# A minibinder against the ribosomal-protein-alanine N-acetyltransferase of Cnuella takakiae

The binder covered a surface of the Cnuella takakiae ribosomal-protein-alanine N-acetyltransferase where several strands meet neighbouring helices and loops. This surface offered aromatic and sulfur-containing side chains for packing, along with charged and polar groups. Every structure here, and every verdict on whether a mutation helped, harmed or preserved binding, was computed rather than measured.

Target sequence: MLYRKFTPFPDLSTERLTLRQLSEADQHEVLVLRSDNQVNKYLERAPAQSLEEAVSFIHMINANTGNGDAIYWGITITGSNKIIGAICLFNFSDKDNKCEIGYELGSPYQGKKIMMEAAQIVIAYGLRVIGLKRMDACTHKANEASVRLLEKLKFQKSAGCATTNEDFHLFSLVA

Starting binder, 64 residues: MTEDEIVEARLEALEEAYRELQSSPGYNEEANDRFTEAFRAFSDTNGDSDEAREVYRNYLGIIL

Computed backbone of the complex, before any changes:
Amino acid sequence: MLYRKFTPFPDLSTERLTLRQLSEADQHEVLVLRSDNQVNKYLERAPAQSLEEAVSFIHMINANTGNGDAIYWGITITGSNKIIGAICLFNFSDKDNKCEIGYELGSPYQGKKIMMEAAQIVIAYGLRVIGLKRMDACTHKANEASVRLLEKLKFQKSAGCATTNEDFHLFSLVA
Amino acid sequence: MTEDEIVEARLEALEEAYRELQSSPGYNEEANDRFTEAFRAFSDTNGDSDEAREVYRNYLGIIL
Repeated sequence: MLYRKFTPFPDLSTERLTLRQLSEADQHEVLVLRSDNQVNKYLERAPAQSLEEAVSFIHMINANTGNGDAIYWGITITGSNKIIGAICLFNFSDKDNKCEIGYELGSPYQGKKIMMEAAQIVIAYGLRVIGLKRMDACTHKANEASVRLLEKLKFQKSAGCATTNEDFHLFSLVA
Repeated sequence: MTEDEIVEARLEALEEAYRELQSSPGYNEEANDRFTEAFRAFSDTNGDSDEAREVYRNYLGIIL
């Protein structure tokens, strides 16, 4: 049985990062992140075009978090309070004790090991608090940075298929 | 109804709820609630569906 009660929201911290819930105050940073062409390059989504879309996304993910269907952390450098990226656990399976992990980081913040640090604490939370036995990631074949990140996090490329799109690989971390 | 028929019916309901949500401009709380309820109803079955997981990934818009 997975523990999926995310109220109150479980903030996470590392030496330099604070992972927290989004609010409407984050709408400008969320718009920047979700409209960034480099961030969206391998995410099959339409770029966000307005603050209204950013606020809608924040409401949507907060509703899903309140229901225990997903949990979405905004990433900040501690002390800044500016959202620079995000990391999410979703597609929980109580039957198989698994979920999926997804993440994105604003272009100026890439290449600084920020997502490695954030993913390590989120994976630890998933394994120790939620009770996951397995975490999956679905990543575009051409996204070399994501593939290298997953390999450093000890995910292994799976023979299984997580998507109908052949341009994506499934990676798995088994506890 | 058999378990397989229940799983298929709930997958169809989930896909329909997603299409309704996509047809709504901006944030529609009622459509979102119907989608998440449909997703939870599917998830309560013993069914395992790449299609349902793909729908939810697309709903969040967070695929790597």

The binder's third helix laid Tyr56, Arg57 and Leu60 against target Phe90, while its tail, residues 61 to 64, reached target Tyr103. Each variant was compared with the parent sequence, meaning the best design at that point, and only improvements were carried forward.

## The tail and the rim of the interface

The Y27W+D48F+D50E+L64Y variant, modelled with the target, was seemingly a weaker binder. Binder Trp27 extended its contact from target Ser56 to His59 and Met60, and binder Phe48 replaced an acid near target Asp96 with packing around Asn91. Binder Tyr64 touched target Cys138 but lost the leucine's contact with Tyr103 and backbone hydrogen bond to Thr139. That loss may have outweighed the gains, though no mutation was isolated.

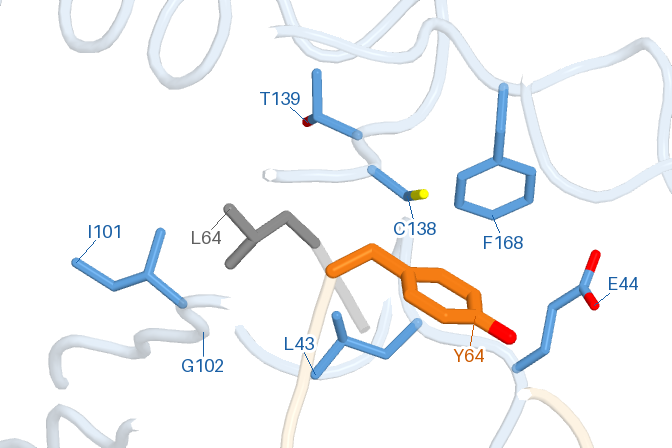
L64Y near target Cys138 and Thr139, with the old side chain gray, the new one orange and target residues blue. These views use one predicted model apiece and draw its polar contacts as dashes; the text counts only contacts that most of the models share.

R40K+D50N+I62T+L64D left the predicted strength of the interface about the same. Binder Lys40 lost the arginine's salt bridge to target Asp69, and binder Thr62 gave up the packing around target Tyr72 and Cys88. The backbone of binder Asp64, however, hydrogen-bonded to target Tyr103 and Asn143 instead of Thr139, which perhaps compensated.

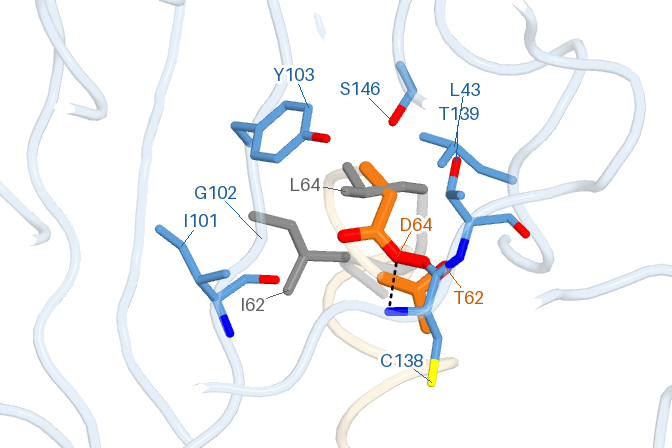
L64D and I62T among target Leu43, Gly102, Tyr103 and Thr139.

With T45D, the binder was expected to hold the target much as before. Neither threonine nor aspartate at this position in its second helix made lasting contact with the target, so the added charge presumably mattered little.

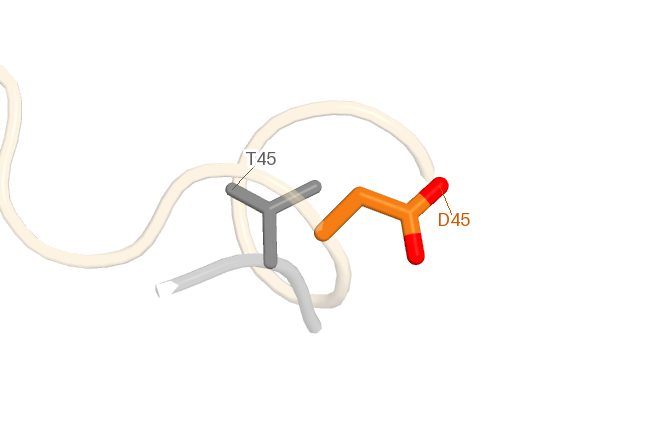
T45D, with no target residue near enough to be drawn.

After I63L, the modelled complex stayed about as stable. Binder Ile63 had only grazed target Leu43 and Cys138, whereas leucine settled against them and reached Phe168. Fuller hydrophobic contact here brought no evident benefit.

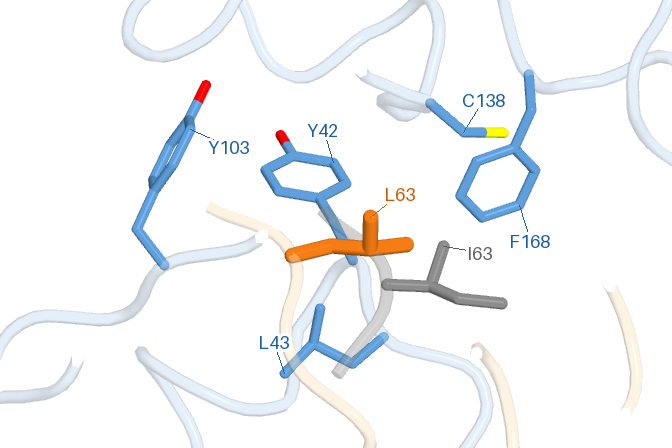
I63L beside target Leu43, Cys138 and Phe168.

Against the parent sequence, N46W lost on predicted affinity. This binder loop position had no persistent target partner as either asparagine or tryptophan, so the contacts did not explain the decline.

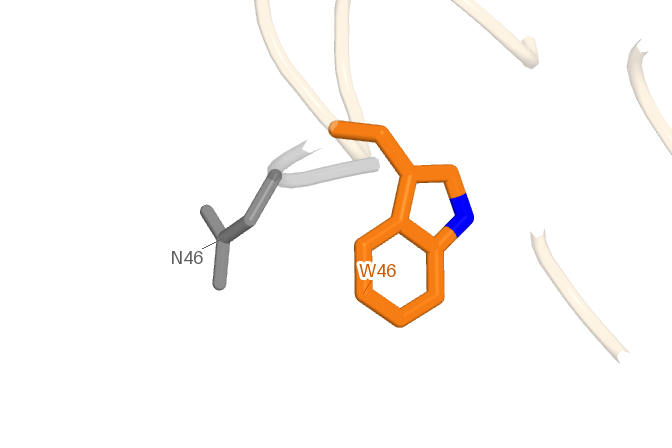
N46W, with the old binder laid onto the new pose and no target residue close enough to show.

For I62V, computed affinity stayed level. Binder Ile62 had rested against target Tyr72, Cys88, Gly102 and Tyr103, while the shorter valine kept Cys88 and found Phe90. A smaller branched hydrophobic residue apparently served this patch adequately.

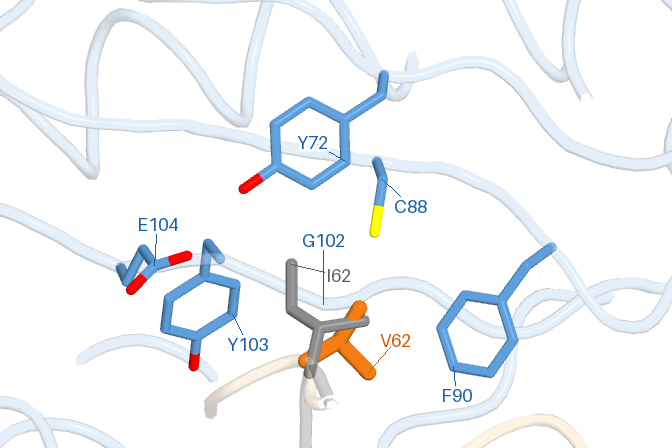
I62V among target Tyr72, Cys88, Phe90 and Tyr103.

The modelled Y27H variant was seemingly no different as a binder. Histidine in this binder loop preserved the tyrosine's contact with target Ser56 and added Glu52, suggesting that either polar ring could lie along that helix.

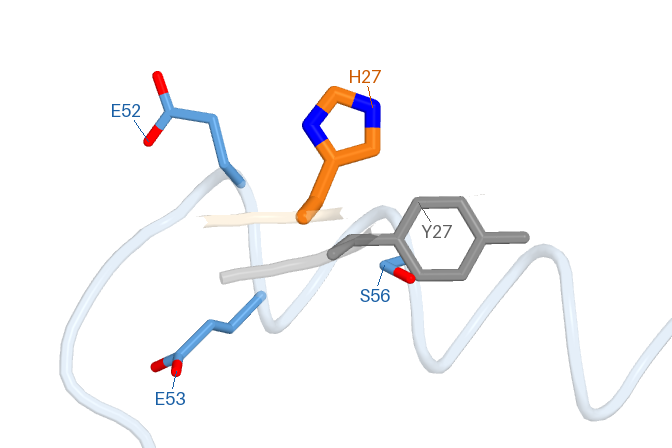
Y27H near target Glu52, Glu53 and Ser56, with the old binder laid onto the new pose.

## The face of the third helix

D48L+E54Y+R57P+Y59W was predicted to weaken the interface severely, and the variant could not be placed reliably. In the parent sequence, binder Arg57 had formed a salt bridge with target Glu100, and binder Glu54 had hydrogen-bonded to target Thr164. Both side chains were replaced, and proline tends to disrupt a helix. That made R57P a plausible cause, though an unproven one.

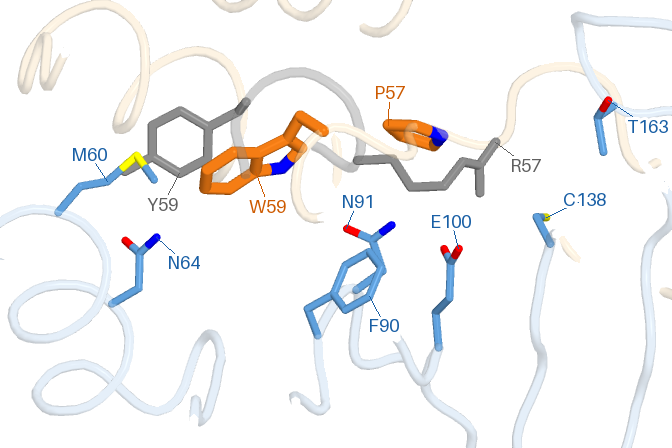
R57P and Y59W with target Met60, Asn64, Phe90 and Glu100.

With Y27R+D50M+R53F+I62W, the binder was expected to bind far less avidly. No trustworthy arrangement of the complex emerged, leaving the new contacts unknown. Binder Trp62 may have been too large for the space isoleucine had occupied by target Tyr72 and Cys88, but the other mutations could also have contributed.

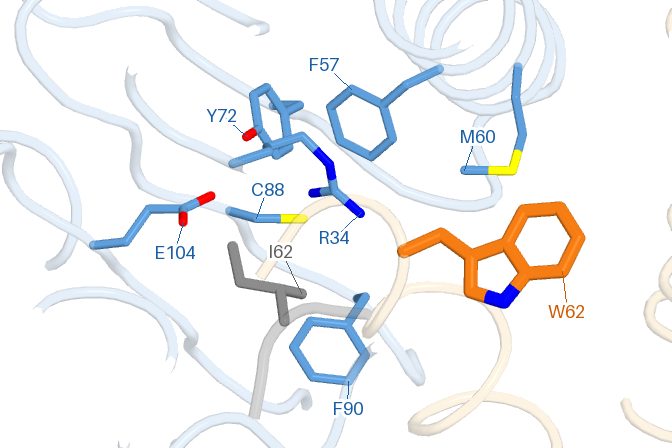
I62W, laid onto the earlier design's pose, among target Tyr72, Cys88 and Phe90.

## The tail backbone and the second helix

Owing to I63G, the modelled complex strengthened, and this variant became the parent sequence. In place of the isoleucine's glancing contacts with target Leu43 and Cys138, binder Gly63 made a backbone-to-backbone hydrogen bond with target Tyr103. Binder Leu64 also gained contact with target Ala137. Glycine can adopt conformations that other residues resist, which probably let the tail fit more closely along the strand.

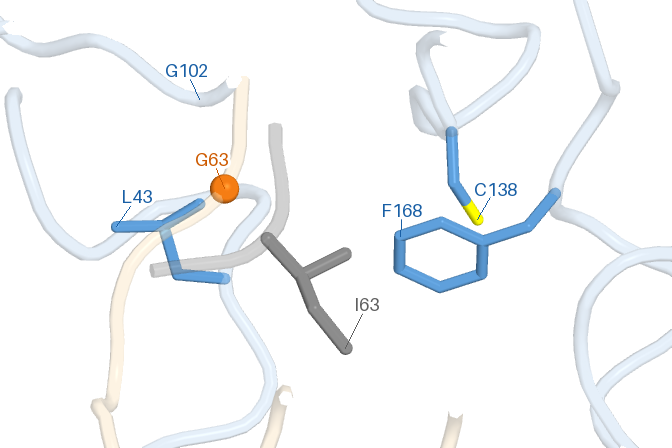
I63G beside target Leu43, Gly102, Cys138 and Phe168.

L64Q tied with the new parent sequence on predicted affinity and was not kept. Binder Gln64 retained most of the leucine's packing, lost target Leu150, and added hydrogen bonds to target Asn143 and the Ile101 backbone. The cost of removing an amide from water may have offset those bonds.

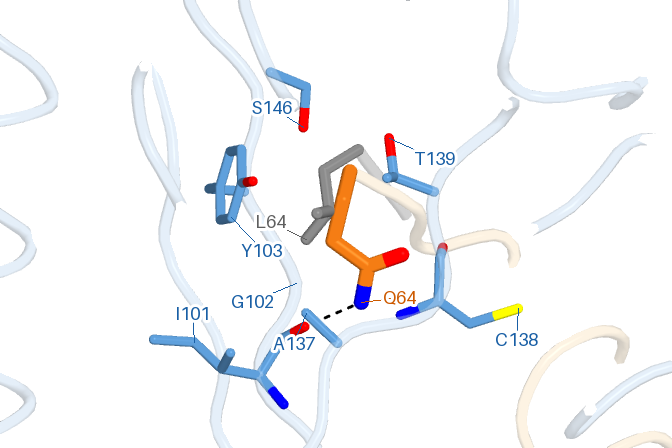
L64Q among target Ile101, Tyr103, Ala137 and Thr139.

For F39E, computed affinity fell. Binder Phe39, in the second helix, had only brushed target Asn91, while glutamate brought a negative charge close to target Asp69. Binder Arg40 also lost its packing against that aspartate. Repulsion was a likely cause, possibly compounded by removing a ring that supported the binder's fold.

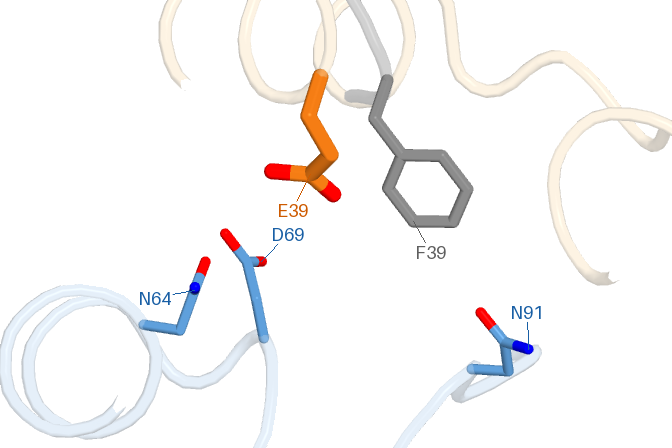
F39E near target Asn64, Asp69 and Asn91.

Modelled in the complex, G63V appeared to be a weaker binder. Binder Val63 leaned on target Phe90 and Cys138, but the backbone bond to target Tyr103 moved to binder Ile62, and binder Leu64 lost contact with target Gly102 and Ala137. The branched side chain seemed to push the tail into a less favorable alignment.

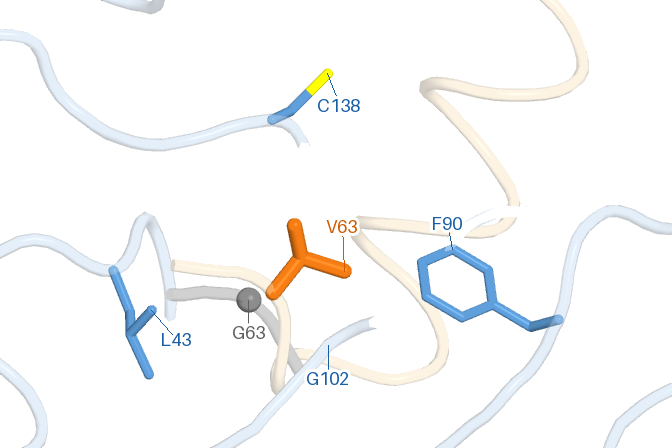
G63V beside target Leu43, Phe90, Gly102 and Cys138.

F39Y+R53F+I62V+G63E weakened the predicted interface. The binder shifted on the target, and its Glu63 made only faint contacts in place of the glycine's bond to target Tyr103. Binder Tyr39 reached target Met60 and Asn64, while binder Phe53 still engaged target Asn91. Losing glycine was a reasonable explanation, although its effect could not be separated from the rest.

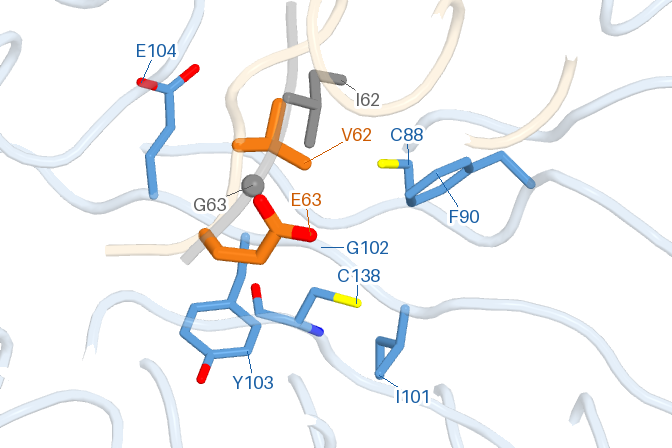
I62V and G63E with target Cys88, Gly102 and Tyr103.

## The supporting helices, loops and terminal residue

With L21V, the binder was expected to bind more avidly, and the mutation joined I63G in the parent sequence. Neither residue at this first-helix position engaged the target steadily. Elsewhere, binder Arg40 traded packing against target Asp69 for a hydrogen bond to the backbone of target Asn67. An adjustment within the binder was possible, but the contacts gave no direct explanation.

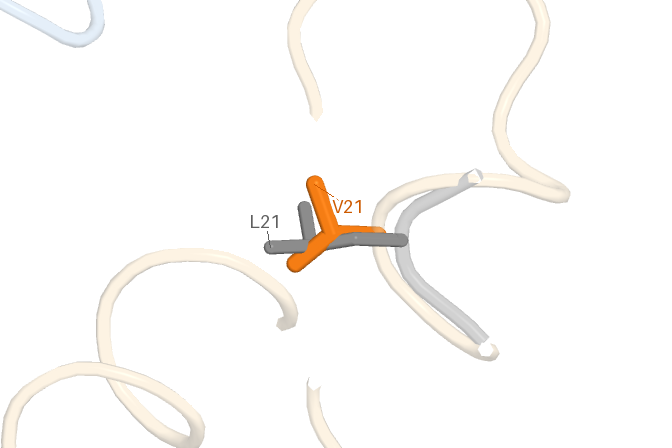
L21V, with no target residue within drawing distance.

Owing to Y59F, the modelled complex weakened. The binder's ring still lay against target Met60, but without the hydroxyl it lost its hydrogen bond to target Asn64, which suggested a useful role for that polar group. The binder's hydrogen bonds to target Asn67 and Thr139 disappeared as well.

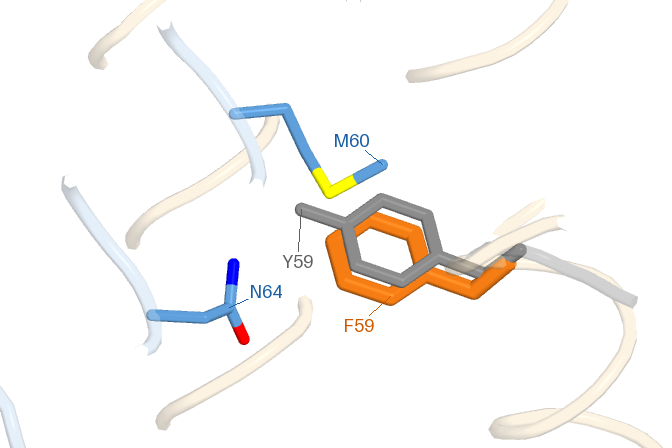
Y59F beside target Met60 and Asn64.

N46Y+G47P+N58K+L64Q won on predicted affinity and became the parent sequence. Binder Gln64 added hydrogen bonds to target Asn143 and the backbones of Ile101 and Cys138. Binder Pro47 scarcely met target Lys95, but neighbouring binder Asp48 gained a salt bridge to that lysine, perhaps because proline stiffened the loop. Binder Tyr46 and Lys58 had no stable target partners. Since L64Q alone had tied in an earlier background, the gain could be assigned only to the combination.

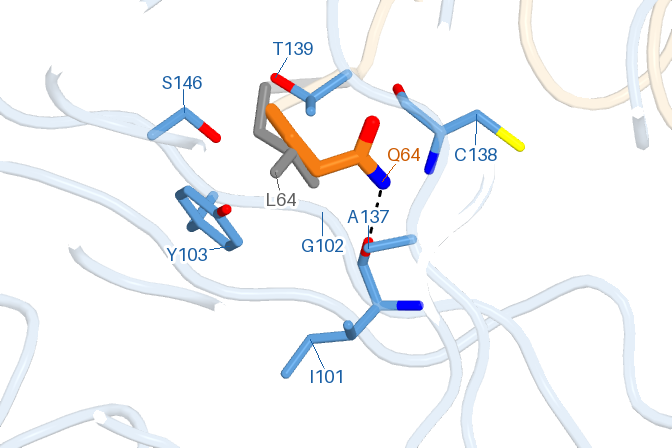
L64Q with target Ile101, Tyr103, Cys138 and Thr139.

For Y59F in this new parent sequence, computed affinity fell. Binder Phe59 again kept target Met60 and lost the bond to target Asn64, and the salt bridge from binder Asp48 to target Lys95 also vanished. The same local loss in both backgrounds supported the inference that the hydroxyl mattered.

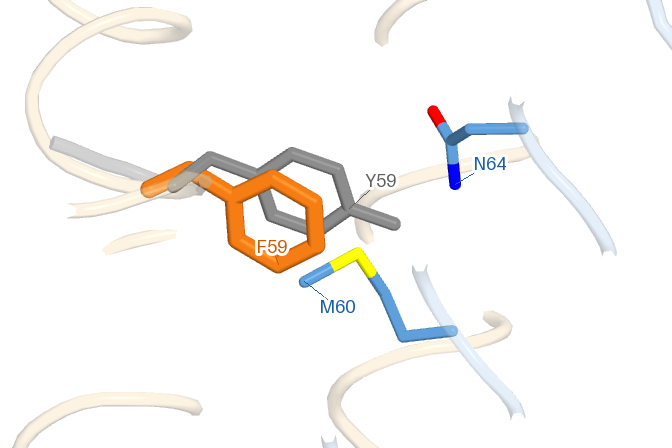
Y59F shown against target Met60 and Asn64.

The modelled Y27R+Y56F+G63V+Q64V variant was seemingly a weaker binder. Binder Phe56 lost the tyrosine's hydrogen bond to target Asn64, binder Val63 lost the backbone bond to target Tyr103, and binder Val64 lacked the amide that had reached target Ile101. Binder Arg27 touched target Glu52 instead of Ser56, His59 and Met60. Any of these could have contributed, though only G63V had been unfavorable in a separate test.

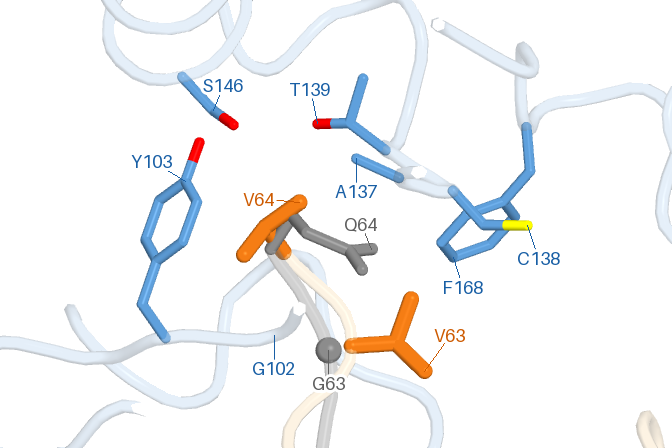
Q64V and G63V among target Tyr103, Cys138, Thr139 and Phe168.

## The interface as a whole

The best design was L21V+N46Y+G47P+N58K+I63G+L64Q, which was predicted to bind far better than the starting binder.

Final sequence: MTEDEIVEARLEALEEAYREVQSSPGYNEEANDRFTEAFRAFSDTYPDSDEAREVYRKYLGIGQ

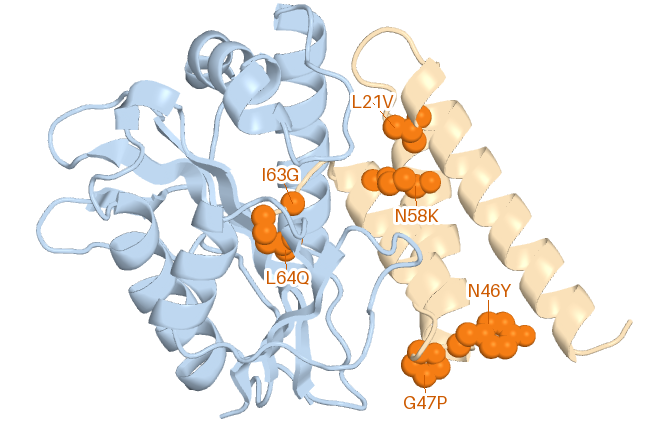
The whole final complex, with the target pale blue, the binder pale orange and side chains that differ from the start as orange spheres.

The predictions favored a tail that paired closely with the target's backbone. In the binder, that meant glycine at 63, a moderately sized hydrophobic residue such as isoleucine or valine at 62, and glutamine or leucine at 64. Away from the main contacts, they favored Val21 and, as a group with Gln64, Tyr46, Pro47 and Lys58.

On the third helix, the favored design kept binder Tyr56, Arg57 and Leu60 around target Phe90, with the arginine's positive charge paired to target Glu100. Binder Tyr59 supplied both a ring for target Met60 and a hydroxyl for target Asn64. At the rim, binder Tyr27 covered target Ser56, while binder Arg40 and Asp48 complemented the charges of target Asp69 and Lys95, respectively.

The predictions argued against glutamate at binder position 39, tryptophan at 46, phenylalanine at 59 and valine at 63. Proline at 57 and tryptophan at 62 also looked worth avoiding, although each was seen only alongside other mutations.